Q: The target is ribosomal RNA small subunit methyltransferase J from Gammaproteobacteria.

Target sequence: MTISLPDTLRLEKIDGCLSLYHVDRPQAFINVNFSSPAMQYRRQQAVRQQAVVKAAGKLFLLDNEPPRLIDGTAGLGVDAFLLASAGWHVLMIEQSPVMHALLADGLKRAQQESQTSGDALFTATISRLSLSPCGDSRAALASVDPVSVIYLDPMFPARKKTAQVKKERWLLQQLHDEDAEGVGLLAVAKQRAKKVVVKRPVSAEPLDSVQPSSMLRGKTSRFDIYVGNLTAI

Starting nanobody, numbered sequentially along the chain: QVQLQESGGGLVQAGGSLRLSCAASGSVYSWDPMGWYRQAPGKQREFVAISYGRNTNYAGSVKGRFTISRDNAKNTVYLQMNSLEPEDTAVYYCNVVQGVDQYWGQGTQVTVSA

A: Every structure and binding effect described here is a computational prediction, not a measurement.

Q: The first step changes the binder's V to K at position 28. What happens?

A: The design is predicted to bind much more weakly. Neither side chain at this CDR1 position holds a contact with the target, and binder W104 even gains one with target A120, so the contacts don't explain the drop. The starting design stays.

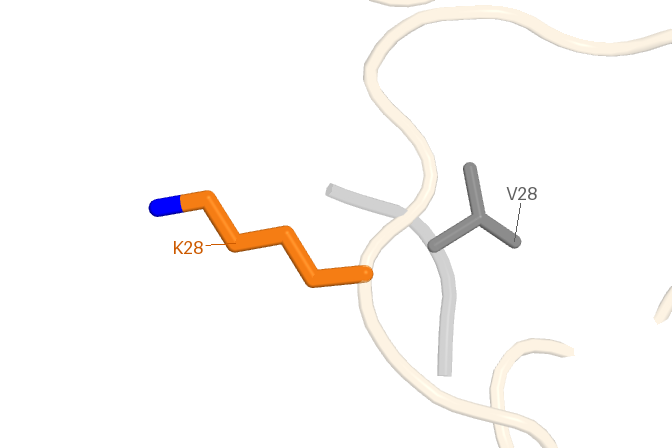
V to K at position 28, with no target residue near enough to draw; close-ups show old side chains in gray, new ones in orange and target residues in blue. The close-ups each come from a single predicted structure, whose polar contacts are dashed; the discussion ignores those that don't recur across predictions.

Q: What about P to A at position 33 with G to R at position 99?

A: The pair outperforms the start in silico and becomes the best design so far. In CDR1, alanine only grazes target A124, where proline rested. In CDR3, arginine keeps the backbone hydrogen bond to target R128 and adds contact with target L59. Binder N57 gains a hydrogen bond to target Q115, while binder I50 leaves target T123. Neither edit can be credited alone.

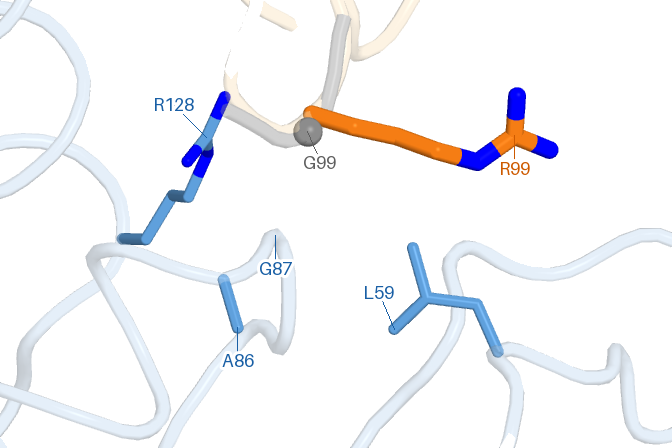
G to R at position 99, with target L59, A86, G87 and R128.

Q: And V to P at position 100?

A: Predicted binding is far weaker, so valine stays. It lies against the hydrophobic target residues V47 and A86, whereas the proline variant has no reliable placement. Proline's rigid backbone may not suit this version of CDR3.

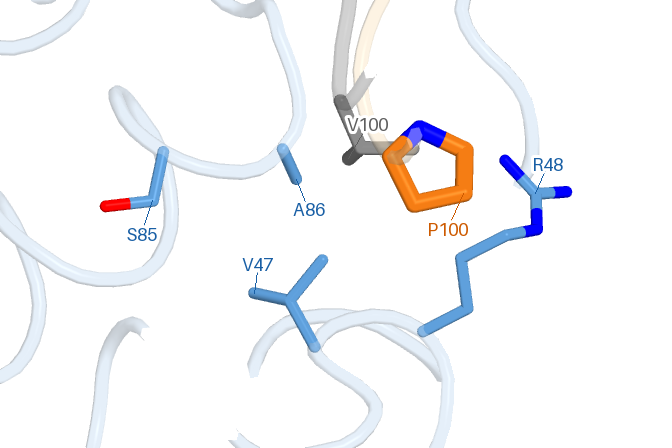
V to P at position 100, with target V47, R48, S85 and A86.

Q: How do Y to F at position 29, Y to H at position 52 and R to H at position 99 fare?

A: They underperform badly in silico and are dropped. Binder position 29 loses its faint touch on target L61, and binder N57 its hydrogen bond to target Q115. The histidines preserve the contacts with target S127, L59 and R128, so little at the interface accounts for so large a fall.

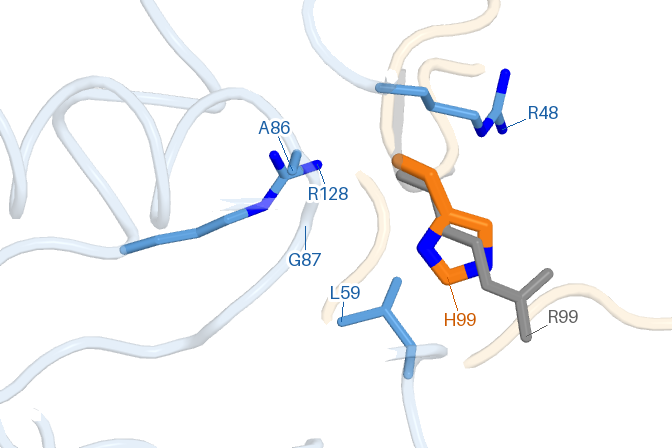
R to H at position 99, with target R48, L59 and R128.

Q: What of Y to G at position 52 with R to Y at position 99?

A: This variant is predicted to bind more weakly than the best design so far and is set aside. Glycine removes the CDR2 ring that leans on target S127, while the new tyrosine keeps arginine's contacts with target L59 and R128. Either edit could be responsible.

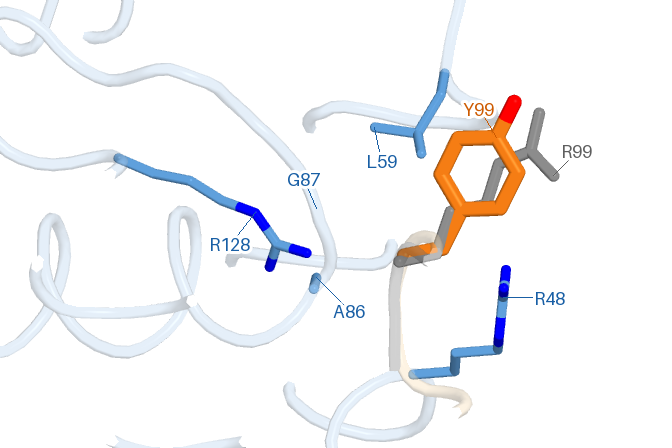
R to Y at position 99, with target R48, L59 and R128.

Q: Does N to H at position 57 matter?

A: Predicted binding is about the same, and asparagine stays. Histidine gives up this CDR2 residue's hydrogen bond and contact with target Q115, which suggests they contribute little.

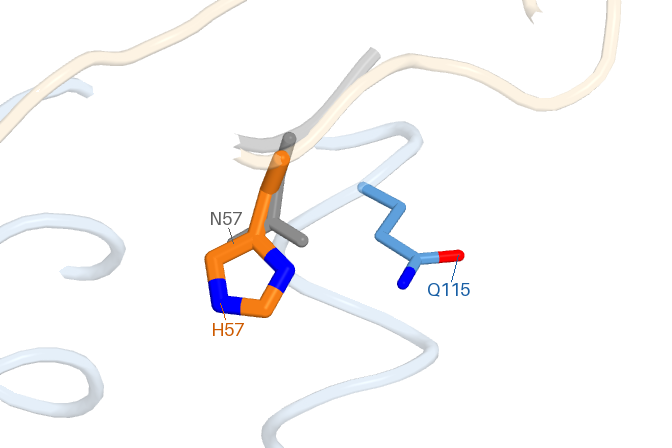
N to H at position 57, with target Q115.

Q: What does R to Y at position 99 do alone?

A: It underperforms in silico, so arginine remains. Tyrosine still meets target L59 and bonds through the backbone to target R128. Binder N57 loses its hydrogen bond to target Q115, but that seems dispensable in the previous step, leaving the cause unclear.

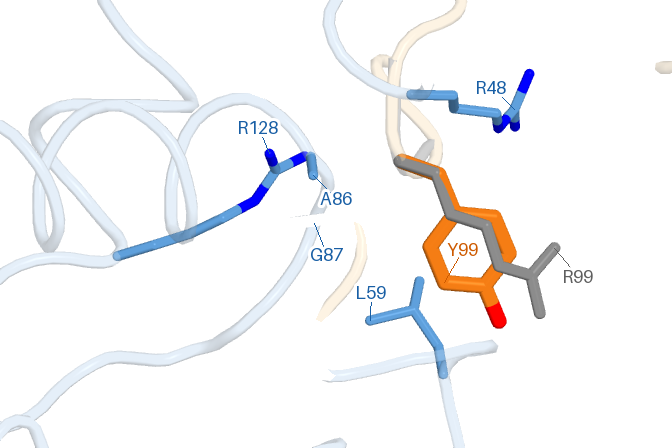
R to Y at position 99, with target L59, A86, G87 and R128.

Q: Next comes N to L at position 95 with V to A at position 97. What is the result?

A: Much weaker binding is predicted, and neither edit is kept. Beforehand, binder N95 brushes target A120, and binder V97 nestles among A120, L121 and A124 on a target helix. Afterwards, the binder cannot be placed with confidence. Alanine may be too small for that hydrophobic patch, though leucine could also be at fault.

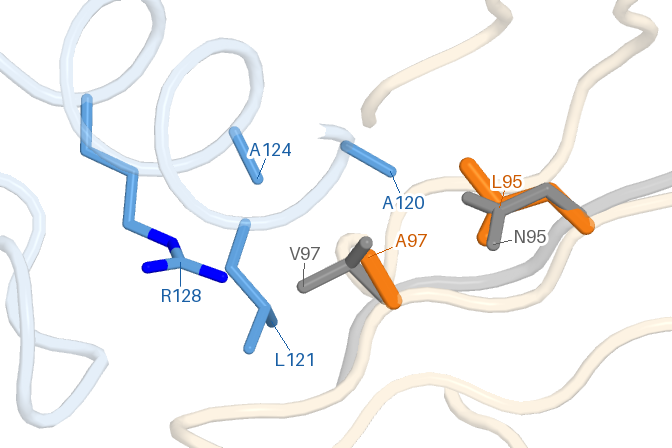
V to A at position 97 and N to L at position 95, with target A120, L121, A124 and R128.

Q: And W to F at position 31, Y to N at position 58 and R to A at position 99?

A: Together they underperform in silico and are discarded. Tryptophan's broad ring covers target L61, E65, P66, P67 and H89, and phenylalanine holds none of them. Binder position 58 slips off target Q115, and position 99 off target L59. The binder shifts, and its D32 forms a salt bridge with target R128, apparently without making up the losses.

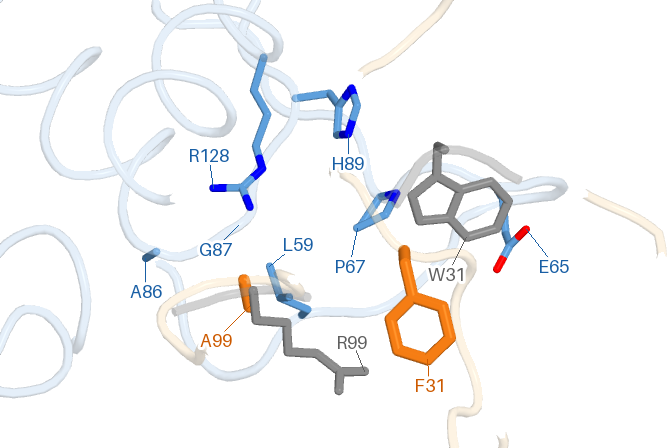
R to A at position 99 and W to F at position 31, with target L59, E65, P67, H89 and R128.

Q: What about Y to F at position 29, R to G at position 99 and V to P at position 100?

A: This combination is predicted to bind more tightly and becomes the best design so far. Phenylalanine skims target L61 as tyrosine did. Glycine gives up target L59 but retains the backbone bond to target R128. Proline sits against target V47 and A86 and also reaches R48, while binder I50 regains target T123. Since proline alone fares poorly beside arginine, a flexible glycine neighbour may let the loop accommodate it, though no step isolates that pairing.

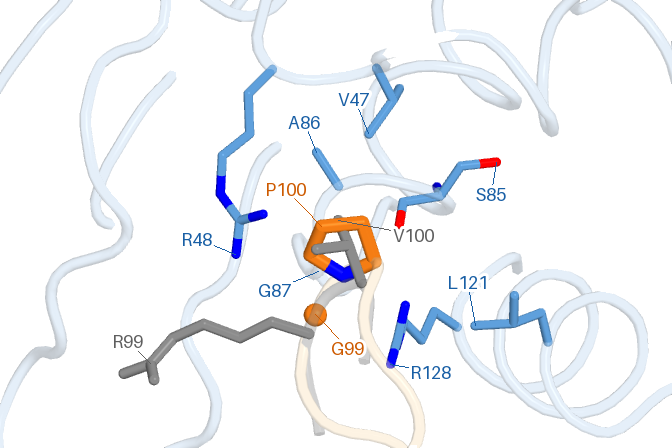
V to P at position 100 and R to G at position 99, with target V47, R48, A86 and R128.

Q: How does W to V at position 31 compare?

A: It performs about equally in silico, and tryptophan stays. Valine abandons the target patch around P66, and binder Y37 and I50 lose contacts too. In exchange, binder F29 meets target L59 and binder D32 forms a salt bridge with target R128, which may compensate.

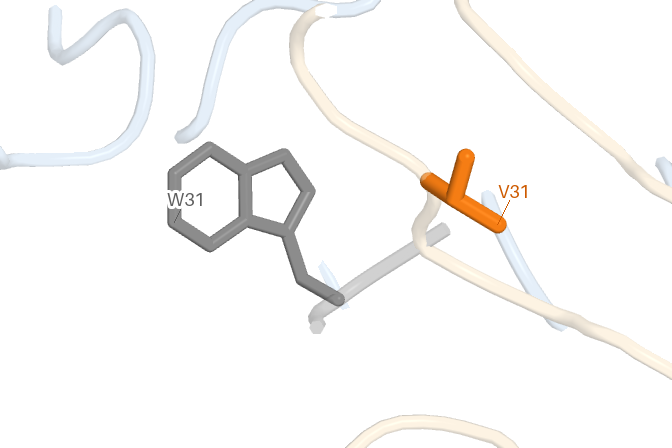
W to V at position 31, with the old binder laid onto the new pose and no target residue near enough to draw.

Q: And Y to N at position 58 with P to L at position 100?

A: Modelled binding is weaker, so both are dropped. Asparagine still grazes target Q115, and leucine touches target V47, R48 and A86 just as proline does. The contacts offer no explanation; losing proline's rigidity is one possibility.

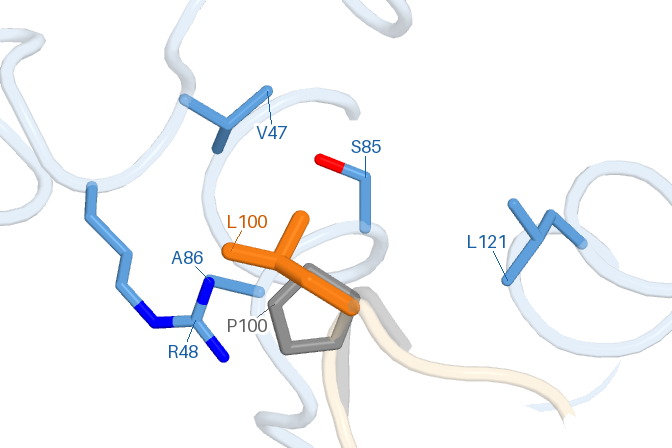
P to L at position 100, with target V47, R48 and A86.

Q: What happens with V to T at position 97?

A: Threonine underperforms in silico, and valine is retained. The side chain keeps target A124 but trades A120 for L121, and binder I50 loses target T123. The two side chains are similar in size, so a polar hydroxyl probably suits this hydrophobic helix face less well than a methyl group.

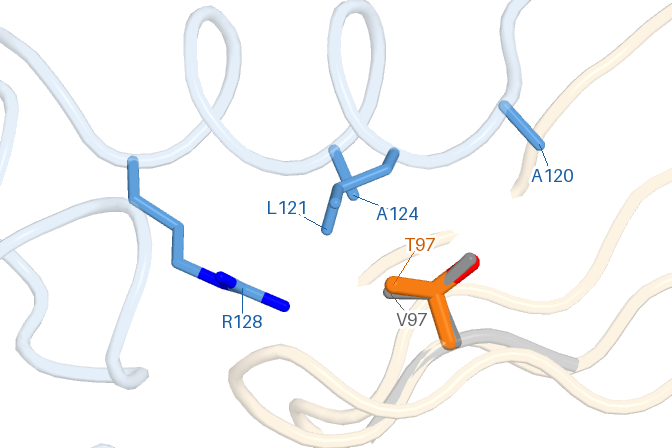
V to T at position 97, with target A120, L121, A124 and R128.

Q: How about Y to D at position 52 with P to Y at position 100?

A: The pair is predicted to bind more weakly and is not kept. Aspartate only brushes target H89 and S127, where the old ring rested on S127. The new tyrosine hydrogen-bonds to target R48 but lacks proline's contacts with target V47 and A86. Binder D101 also loses its salt bridge to that arginine, plausibly a poor trade.

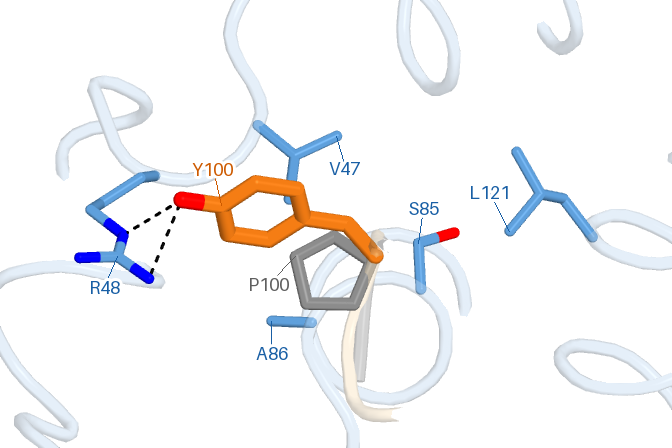
P to Y at position 100, with target V47, R48 and A86.

Q: What follows from F to Y at position 29 with G to F at position 99?

A: They underperform by a wide margin in silico, leaving the best design so far unchanged. The old residues lightly touch target L61 and bond to target R128, but the variant yields no dependable arrangement to compare. A bulky ring beside binder P100 may hinder the loop, although the two edits aren't separated.

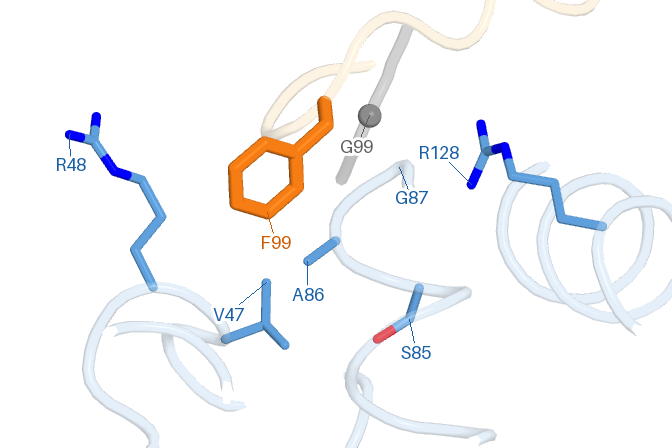
G to F at position 99, with target V47, R48, A86 and R128.

Q: And N to T at position 57 with G to Q at position 99?

A: Binding is predicted to be far weaker, so neither carries forward. Threonine still contacts target Q115. Glutamine hydrogen-bonds to target T125 and the backbone of target L121, but the backbone bond to target R128 disappears. Binder P100 loses target A86, and binder D101 its salt bridge with target R48. The new bonds seem to come at the expense of the loop's fit.

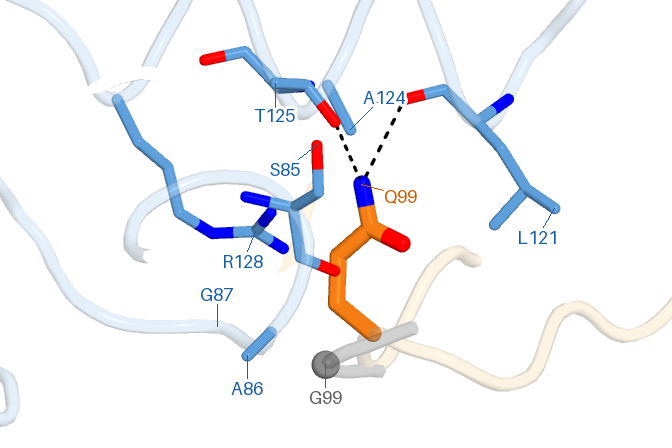
G to Q at position 99, with target S85, A86, L121, T125 and R128.

Q: What does Q to L at position 98 do?

A: It outperforms the best design so far in silico and is kept. Both side chains at this CDR3 position make only glancing contact with target R128, so the contacts don't reveal why.

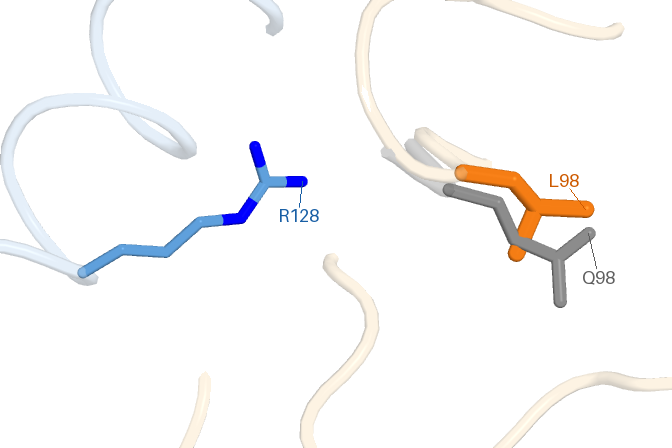
Q to L at position 98, with target R128.

Q: Which design is best overall?

A: That one, which has a confidently modelled interface and is predicted to bind much more tightly than the start. It carries Y to F at position 29, P to A at position 33, Q to L at position 98 and V to P at position 100.

Final sequence: QVQLQESGGGLVQAGGSLRLSCAASGSVFSWDAMGWYRQAPGKQREFVAISYGRNTNYAGSVKGRFTISRDNAKNTVYLQMNSLEPEDTAVYYCNVVLGPDQYWGQGTQVTVSA

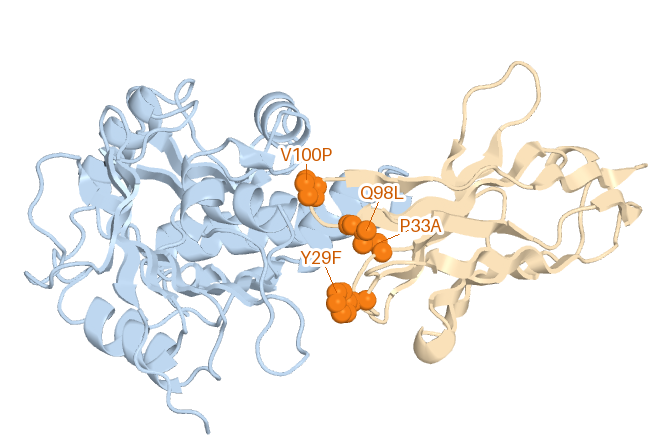
The whole final complex, with the target pale blue, the binder pale orange and side chains that differ from the start as orange spheres.

Q: What does this target want from a binder?

A: The predictions favor a compact, largely hydrophobic CDR3 with polar anchors. Binder V97 supplies a nonpolar side chain for target A120 and A124, binder G99 a backbone bond to target R128, binder P100 a ring against target V47, R48 and A86, and binder D101 a negative charge for target R48. Leucine is preferred to glutamine at binder position 98.

Around that loop, binder aromatics F29 and W31 cover the target loop at L61, and binder I50 and Y52 lie along the target helix at T123. Framework Y37 and F47 meet target G118. Binder positions 31 and 57 each tolerate a substitution that gives up their contacts.

The predictions argue against a polar residue at binder position 97 and lysine at position 28. Mostly from combined edits, they also disfavor shrinking V97 or Y52, putting a large side chain at position 99 beside P100, and replacing that proline with something bulkier.